# Substitutions in a helical minibinder against an Atheliaceae GXWXG protein

The binder covers a surface of the Atheliaceae GXWXG protein made largely of loops, with contributions from helices and strands. Methionine, phenylalanine and leucine side chains give it a nonpolar patch, while acidic residues and exposed backbone offer polar partners.

Target sequence: MSSPEQEFLNLLSKLDKSEAVSTETVGSVYEKLESITDPAFLTKGTGRWRGHSLSYDHPGHQMLVSMKWAGKVFHSKDDVDPVMQFDEDGKWVLNETLGHAQLREMVWNGKNTLAMIYDSFPVIDYFRSVNSDTVMGVMDNKTLRDAGPYYFYLTRA

Starting binder, 79 residues: MSEEEEEREERIEELEEELEEKKEEMRKLMRVLMKVMLEEWKGGGSEELKKEADYLWKKLRKLNKEIREIRRELRKLRQ

Helix 1 of the binder lies across target M63 and F121 and reaches D146. Helix 2 meets target M63, S66 and M67, and the loop bearing E96 and T97. All structures and binding outcomes here are computational estimates, and none has been measured. Each step makes substitutions in the incumbent, the best binder so far, and is compared with it.

## 1. K23R+I67A

Binder K23, on helix 1, has no stable target contact, while I67, on helix 2, rests against target E96. With K23R+I67A, predicted binding is improved, and this design becomes the incumbent.

R23 forms a salt bridge with target E96, which A67 still touches. Binder N64 trades a hydrogen bond to target T97 for one to Q85, and binder R68 reaches target V93. The new charge pair or reduced crowding around E96 may explain the gain, but neither substitution is tested alone.

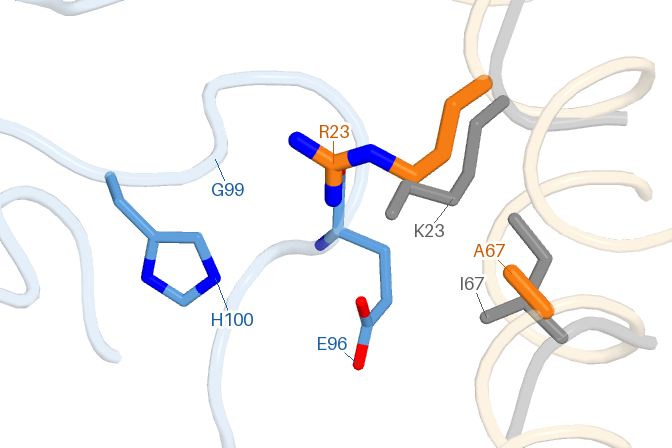
I67A and K23R, with old side chains in gray, new ones in orange, and target E96, G99 and H100 in blue. Dashes in these pictures mark polar contacts in a single prediction; the text counts only contacts that most of the models share.

## 2. W41S+K42R

On helix 1, W41 hydrogen-bonds to the backbone of target D57 and lies against P59 and A147, while binder K42 pairs with target D146. W41S+K42R leaves predicted binding unchanged and is not kept.

Serine retains only the P59 contact, arginine preserves the salt bridge, and binder L38 picks up target A147. The large indole ring appears dispensable in this combination.

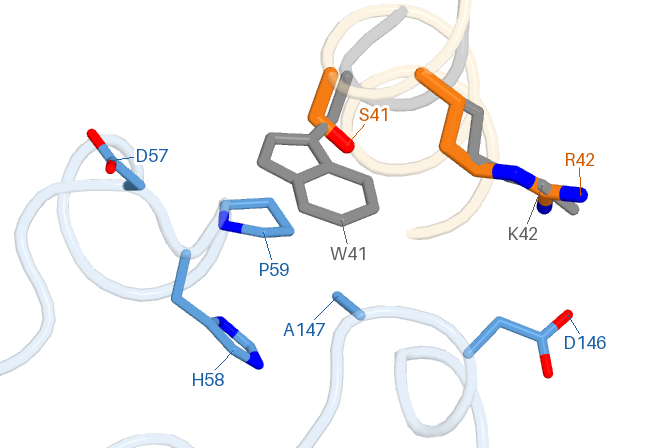
W41S and K42R beside target D57, P59, D146 and A147.

## 3. E10K+M26A+L33Y+W41H

Binder E10 and L33 make no lasting contact. M26 lies against target E96 and T97, and binder W41 meets target D57, P59 and A147. The variant scores level with the incumbent, which stays.

A26 keeps only target T97, H41 keeps target D57 and P59, and Y33 reaches target M63 as binder M30 and W57 lose it. Contact seems to be redistributed without net benefit.

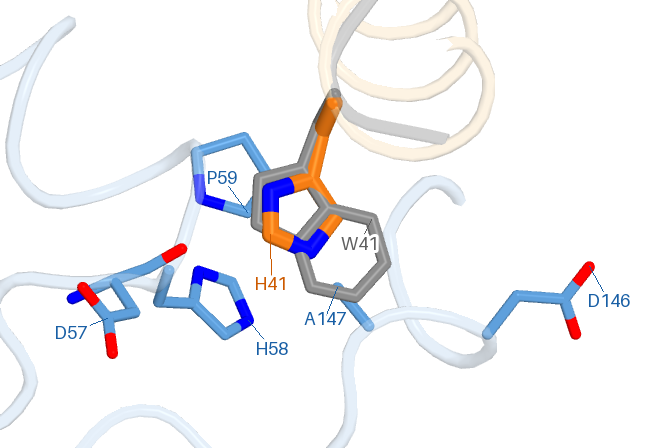
W41H with target D57, P59 and A147.

## 4. L19Y+R31L+L60V+R72A

Binder R31 rests on target F121 and hydrogen-bonds to the S120 backbone. Binder L60 grazes target T97, while the binder's L19 and R72 have no stable partner. The result is a predicted gain, and all four substitutions are carried forward.

Y19 hydrogen-bonds to target E96, L31 stays on target F121, and V60 settles against target T97. Binder R23 loses its salt bridge but bonds to target S120, and binder N64 gains hydrogen bonds to T97. A better polar network on this loop, or a nonpolar neighbor for the phenylalanine, could be responsible.

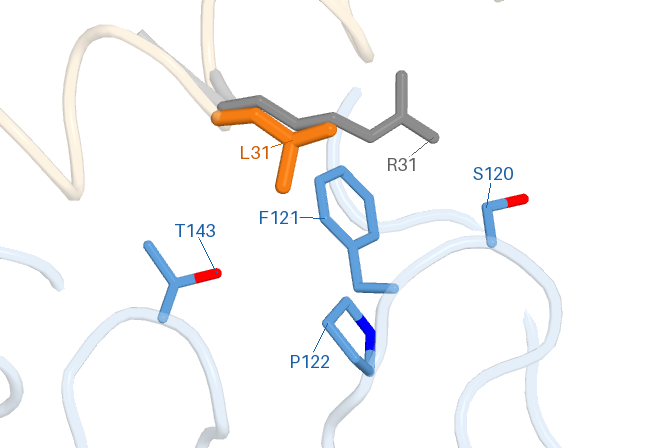
R31L near target S120, F121, P122 and T143.

## 5. M34W+W41H+R61A+N64D

On helix 1, M34 touches target M63, F121 and T143, and W41 meets target D57, P59 and A147. On helix 2, R61 grazes target S66, and N64 hydrogen-bonds to target Q85, E96 and T97. Predicted binding is unchanged, so the incumbent stands.

W34 additionally reaches target L98, V123, N141 and L144, and D64 keeps the loop bonds. However, D64 loses target Q85, H41 loses target D57, and A61 touches nothing. Gains and losses may cancel, or the extra packing may simply add little.

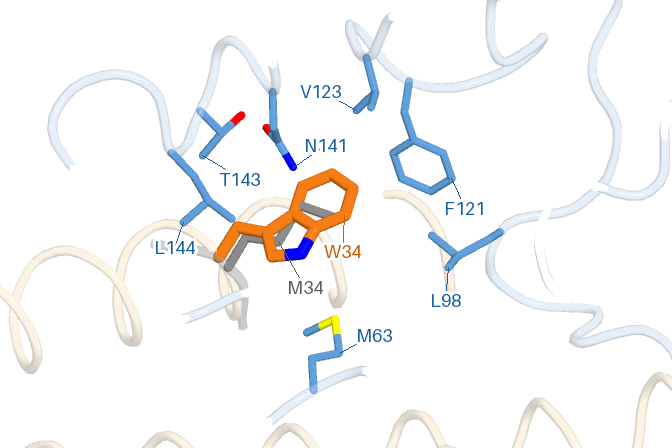
M34W among target M63, L98, F121, V123, N141, T143 and L144.

## 6. R23Y+M26E+L38V+R71A

Binder R23 hydrogen-bonds to target S120 and the E96 and T97 backbone, and binder M26 rests on the same loop. L38 touches target L144 and D146, and binder R71 forms a salt bridge with E96. Predicted binding is reduced, and the variant is dropped.

Y23 retains target S120 and E26 bonds to target T97, but V38 keeps only target L144, and A71 cannot form the salt bridge. Binder E39 also comes close to the like-charged target D146. Removing two positive charges and adding a negative one probably suits this acidic surface poorly.

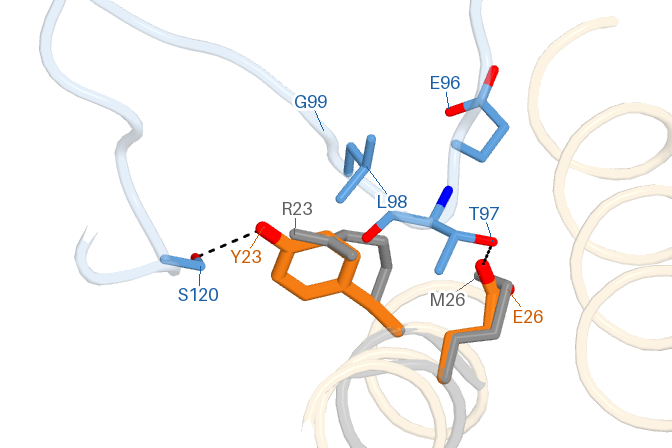
R23Y and M26E beside target E96, T97 and S120.

## 7. W41H+W57F+R61A+N64D

Binder W57 lies against target M63, S66 and M67. Its replacement accompanies those of binder W41 (by target D57, P59 and A147), R61 (by target S66) and N64 (bonded to target Q85, E96 and T97). The prediction shows neither gain nor loss, and nothing is adopted.

F57 gives up target M63 but holds S66 and M67. H41 keeps the tryptophan's partners, and D64 still bonds to the loop. Smaller rings apparently suffice at binder positions 41 and 57.

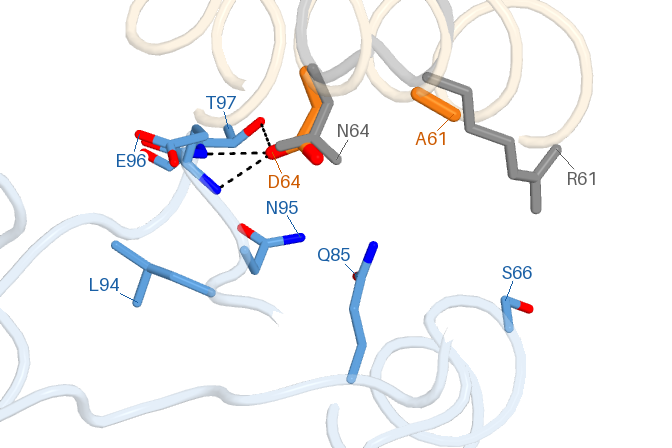
N64D and R61A with target S66, Q85, N95, E96 and T97.

## 8. R23T+M26T

Threonine replaces binder R23 and M26, which both contact target E96 and T97, with the arginine also bonding to target S120. The design scores about even with the incumbent and is set aside.

T23 only brushes E96, T26 keeps T97, and binder R71 gains a hydrogen bond to target H100. The bonds made by R23 therefore seem replaceable.

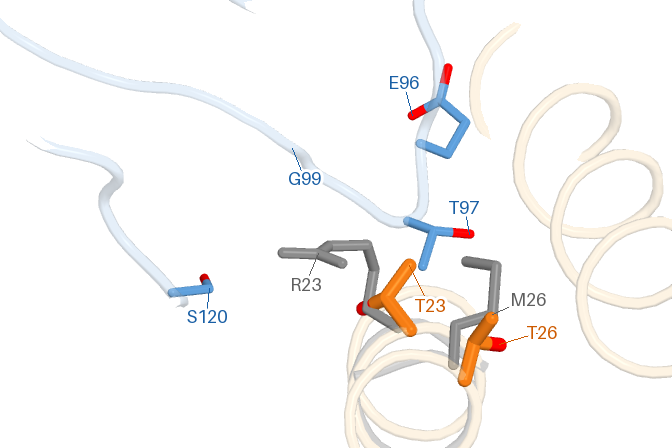
R23T and M26T near target E96, T97, G99 and S120.

## 9. W41H+N64D

This pair alters binder W41, which meets target D57, P59 and A147, and binder N64, which bonds to target Q85, E96 and T97. Predicted binding holds steady, leaving the incumbent in place.

H41 retains target D57 and P59, while D64 loses target Q85 but keeps the loop hydrogen bonds. Aspartate closely matches asparagine in shape, which probably lets it fit despite its charge.

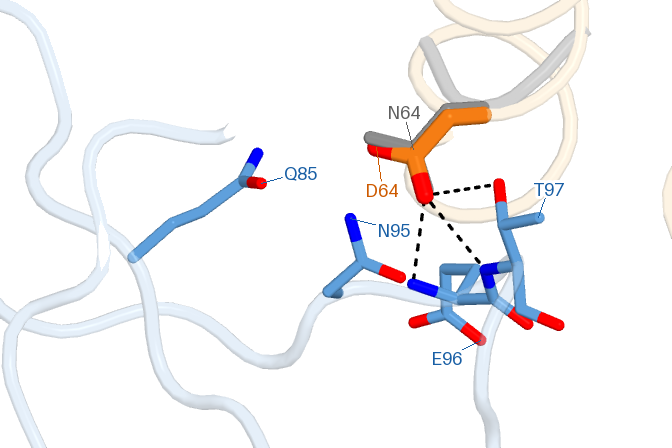
N64D beside target Q85, N95, E96 and T97.

## 10. M30L+M34Q+K35R+V60E

Binder M30 and M34 share target M63 and F121. Binder M30 and V60 touch target T97, and binder M34 and K35 touch target T143. There is no appreciable change in predicted binding, and the set is not retained.

L30 covers the same patch plus target L98, while R35 only skims T143. Q34 leaves F121 and hydrogen-bonds to target N141. E60 bonds to target N95 and T97 as binder N64 loses its bonds to T97, so new polar contacts may offset old ones.

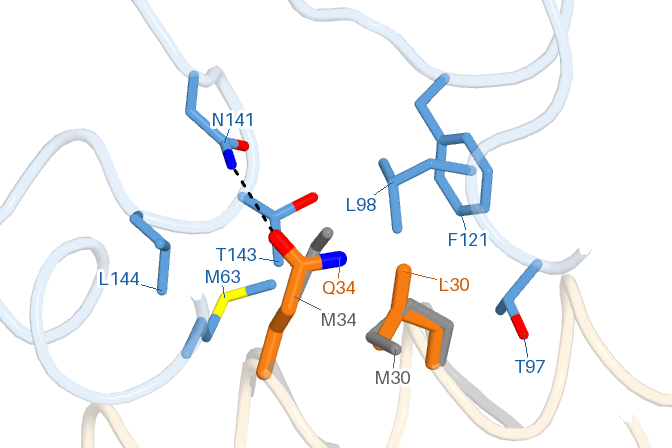
M34Q and M30L among target M63, L98, F121, N141 and T143.

## 11. R23K+W41H+N64D+R68Q

Binder R68, on helix 2, rests on target V93 and hydrogen-bonds to Q85 and the L94 backbone. Binder R23 and N64 bond to the target's E96 loop, and binder W41 sits by target D57, P59 and A147. The variant ties with the incumbent, which remains.

K23 and Q68 make only glancing contacts, whereas H41 and D64 keep their predecessors' partners. Neither arginine appears essential when the neighboring contacts persist.

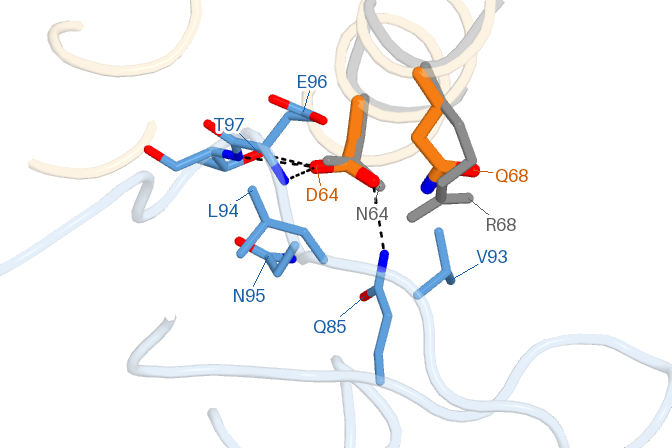
N64D and R68Q with target Q85, V93, L94, E96 and T97.

## 12. L33Y+R68Q

Binder L33 has no regular partner, while R68 engages target Q85, V93 and L94. Predicted binding is unchanged by L33Y+R68Q, and the pair is not kept.

Q68 reproduces the arginine's contacts and also touches target E96, suggesting that they need no positive charge. Y33 again gains target M63 while binder M30 and W57 lose it, as in step 3.

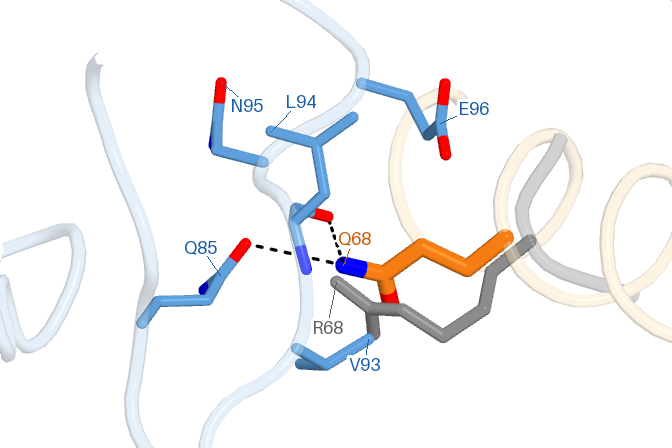
R68Q near target Q85, V93, L94 and E96.

## 13. R23F+L31I+K42Y+A67Y

Binder R23 bonds to target E96, T97 and S120, and binder A67 sits against E96. L31 rests on target F121, and binder K42 pairs with target D146. A large predicted loss follows, and the variant is discarded.

No reliable bound arrangement emerges, so contacts cannot explain the result. Aromatic rings may crowd the E96 loop, and two positive charges disappear near acidic residues, but no single substitution can be blamed.

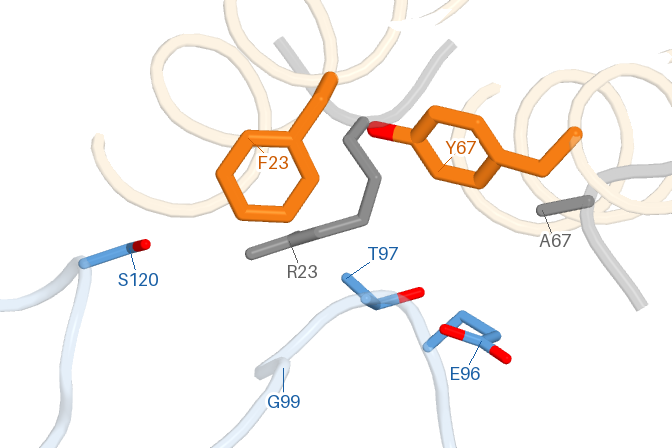
R23F and A67Y with target E96, T97, G99 and S120.

## 14. M34R+N64F

Binder M34 lies among target M63, F121 and T143, and binder N64 hydrogen-bonds to target Q85, E96 and T97. M34R+N64F scores far below the incumbent and is rejected.

The binder's placement is too uncertain to assign contacts. Plausibly, arginine buries a charge in a mostly nonpolar site, or phenylalanine puts a bulky ring where the loop takes hydrogen bonds. Either could account for the loss.

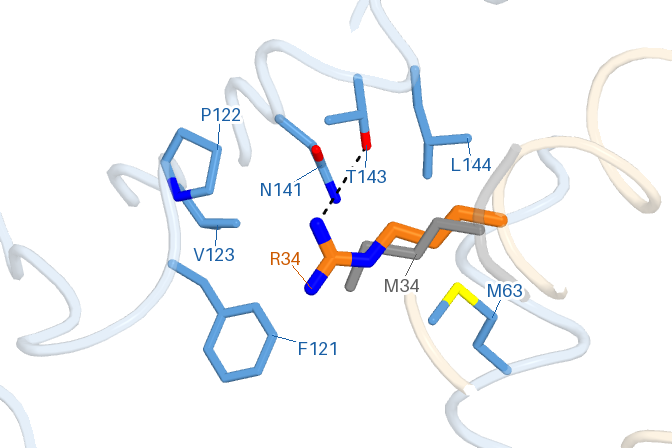
M34R with target M63, F121, N141 and T143.

## 15. E16Q+M37I

On helix 1, E16 has no persistent contact, and M37 touches target Q62 and M63. Predicted binding stays about the same, and the incumbent is retained.

Q16 also finds no partner, while I37 keeps target M63 and exchanges Q62 for P59. A branched nonpolar side chain seems to serve as well as methionine here.

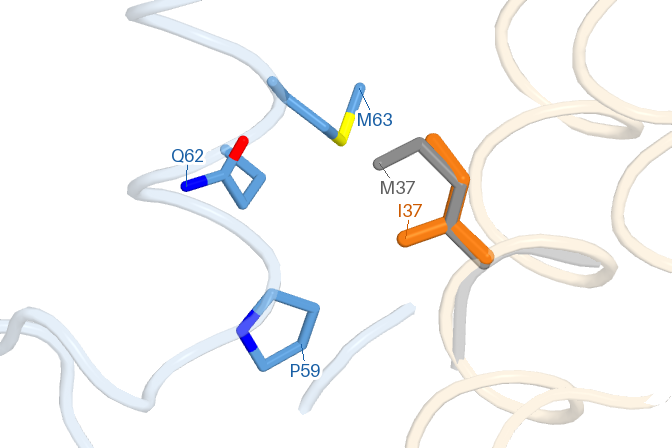
M37I beside target P59, Q62 and M63.

## 16. L31V+A67R

Binder L31 leans on target F121, and binder A67 on target E96. With L31V+A67R, predicted binding is reduced, so neither is carried forward.

R67 forms a salt bridge with E96, but V31 scarcely reaches target F121 and T143. Binder M26 loses E96, and binder N64 loses its bonds to target T97. Thinner packing on F121, or disturbance of the loop by the long arginine, may outweigh the new charge pair.

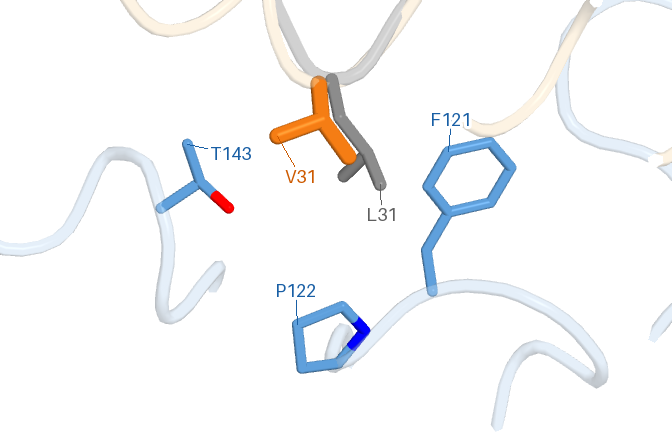
L31V near target F121, P122 and T143.

## 17. E10K+R23K+R61A+R68Q

Binder E10 has no stable contact, and R61 grazes target S66. Binder R23 bonds to target E96, T97 and S120, and binder R68 engages target Q85, V93 and L94. The design scores on a par with the incumbent and does not replace it.

K10, K23 and A61 make no lasting contacts, while Q68 keeps the arginine's partners. As in steps 8 and 11, the hydrogen bonds of R23 appear optional.

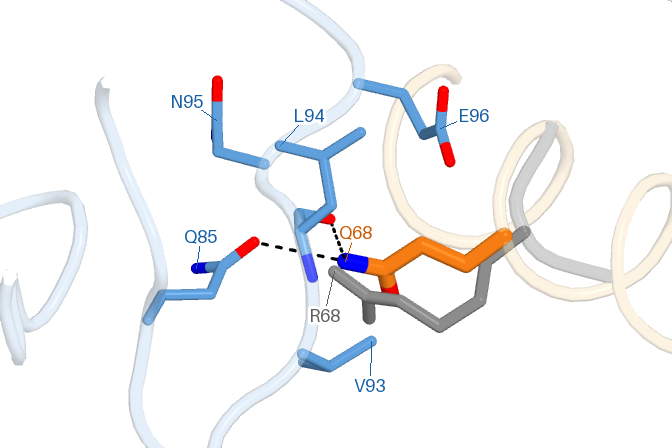
R68Q beside target Q85, V93 and L94.

## 18. R61E+N64R

On helix 2, R61 lightly touches target S66, and N64 bonds to target Q85, T97 and the loop backbone. The outcome is a predicted loss, and the incumbent stays.

E61 has no partner. R64 keeps Q85 and, like binder R68, forms a salt bridge with target E96. However, its backbone and T97 hydrogen bonds vanish, as does the bond from binder Y19 to E96. Arginine is probably too long to fit the loop as asparagine does, although the new negative charge at binder position 61 may contribute.

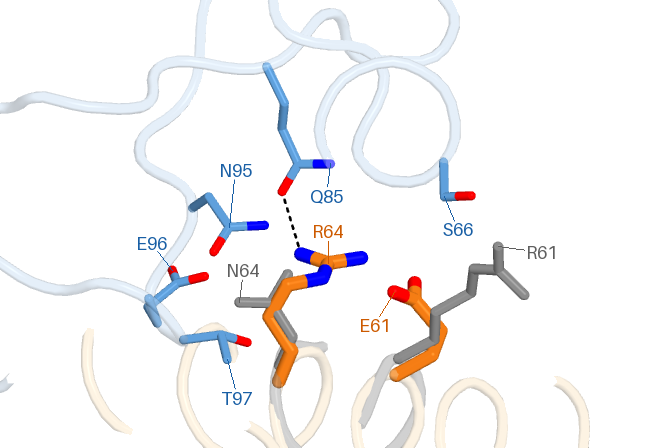
N64R and R61E with target S66, Q85, E96 and T97.

## The resulting design and the target's preferences

The best design comes from step 4 and carries L19Y+K23R+R31L+L60V+I67A+R72A. Its predicted binding is improved over the start, and its interface is modelled with confidence.

Final sequence: MSEEEEEREERIEELEEEYEEKREEMRKLMLVLMKVMLEEWKGGGSEELKKEADYLWKKVRKLNKEAREIRAELRKLRQ

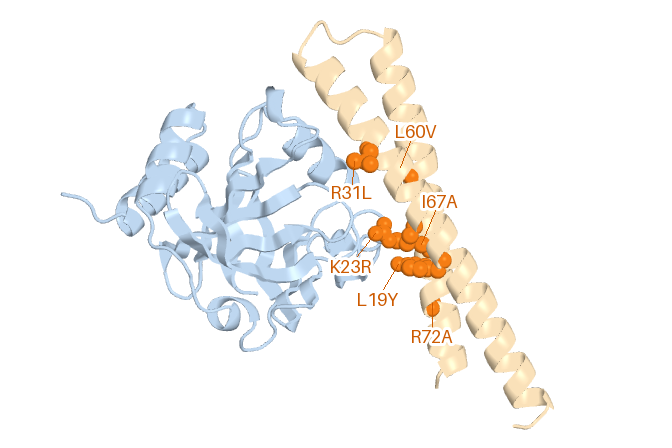
The whole complex, with the target in pale blue, the binder in pale orange, and side chains that differ from the start as orange spheres.

The predictions favor a binder that covers target M63 and F121 with uncharged, mostly nonpolar side chains. Suitable binder residues are methionine or leucine at 30, leucine at 31, methionine or isoleucine at 37, and an aromatic ring at 57. Position 34 accepts methionine, tryptophan or glutamine.

At the target's E96 and T97 loop, they favor a short hydrogen-bonding residue, asparagine or aspartate, at binder position 64 and a small one at 67. Binder Y19, V60 and R71 complete this region in the best design, and binder L38 and a positive residue at 42 meet target D146. Binder positions 23, 26, 41 and 68 tolerate smaller side chains.

The predictions disfavor combinations that put bulky residues at binder position 64, arginine or tyrosine at 67, aromatics at 23, arginine at 34, or valine or isoleucine at 31. The same holds for combinations that remove the salt bridge at 42 or 71. These changes always come with others, so their individual costs remain inferred. Overall, close packing and a good fit to the loop backbone appear to matter more for predicted binding than additional salt bridges.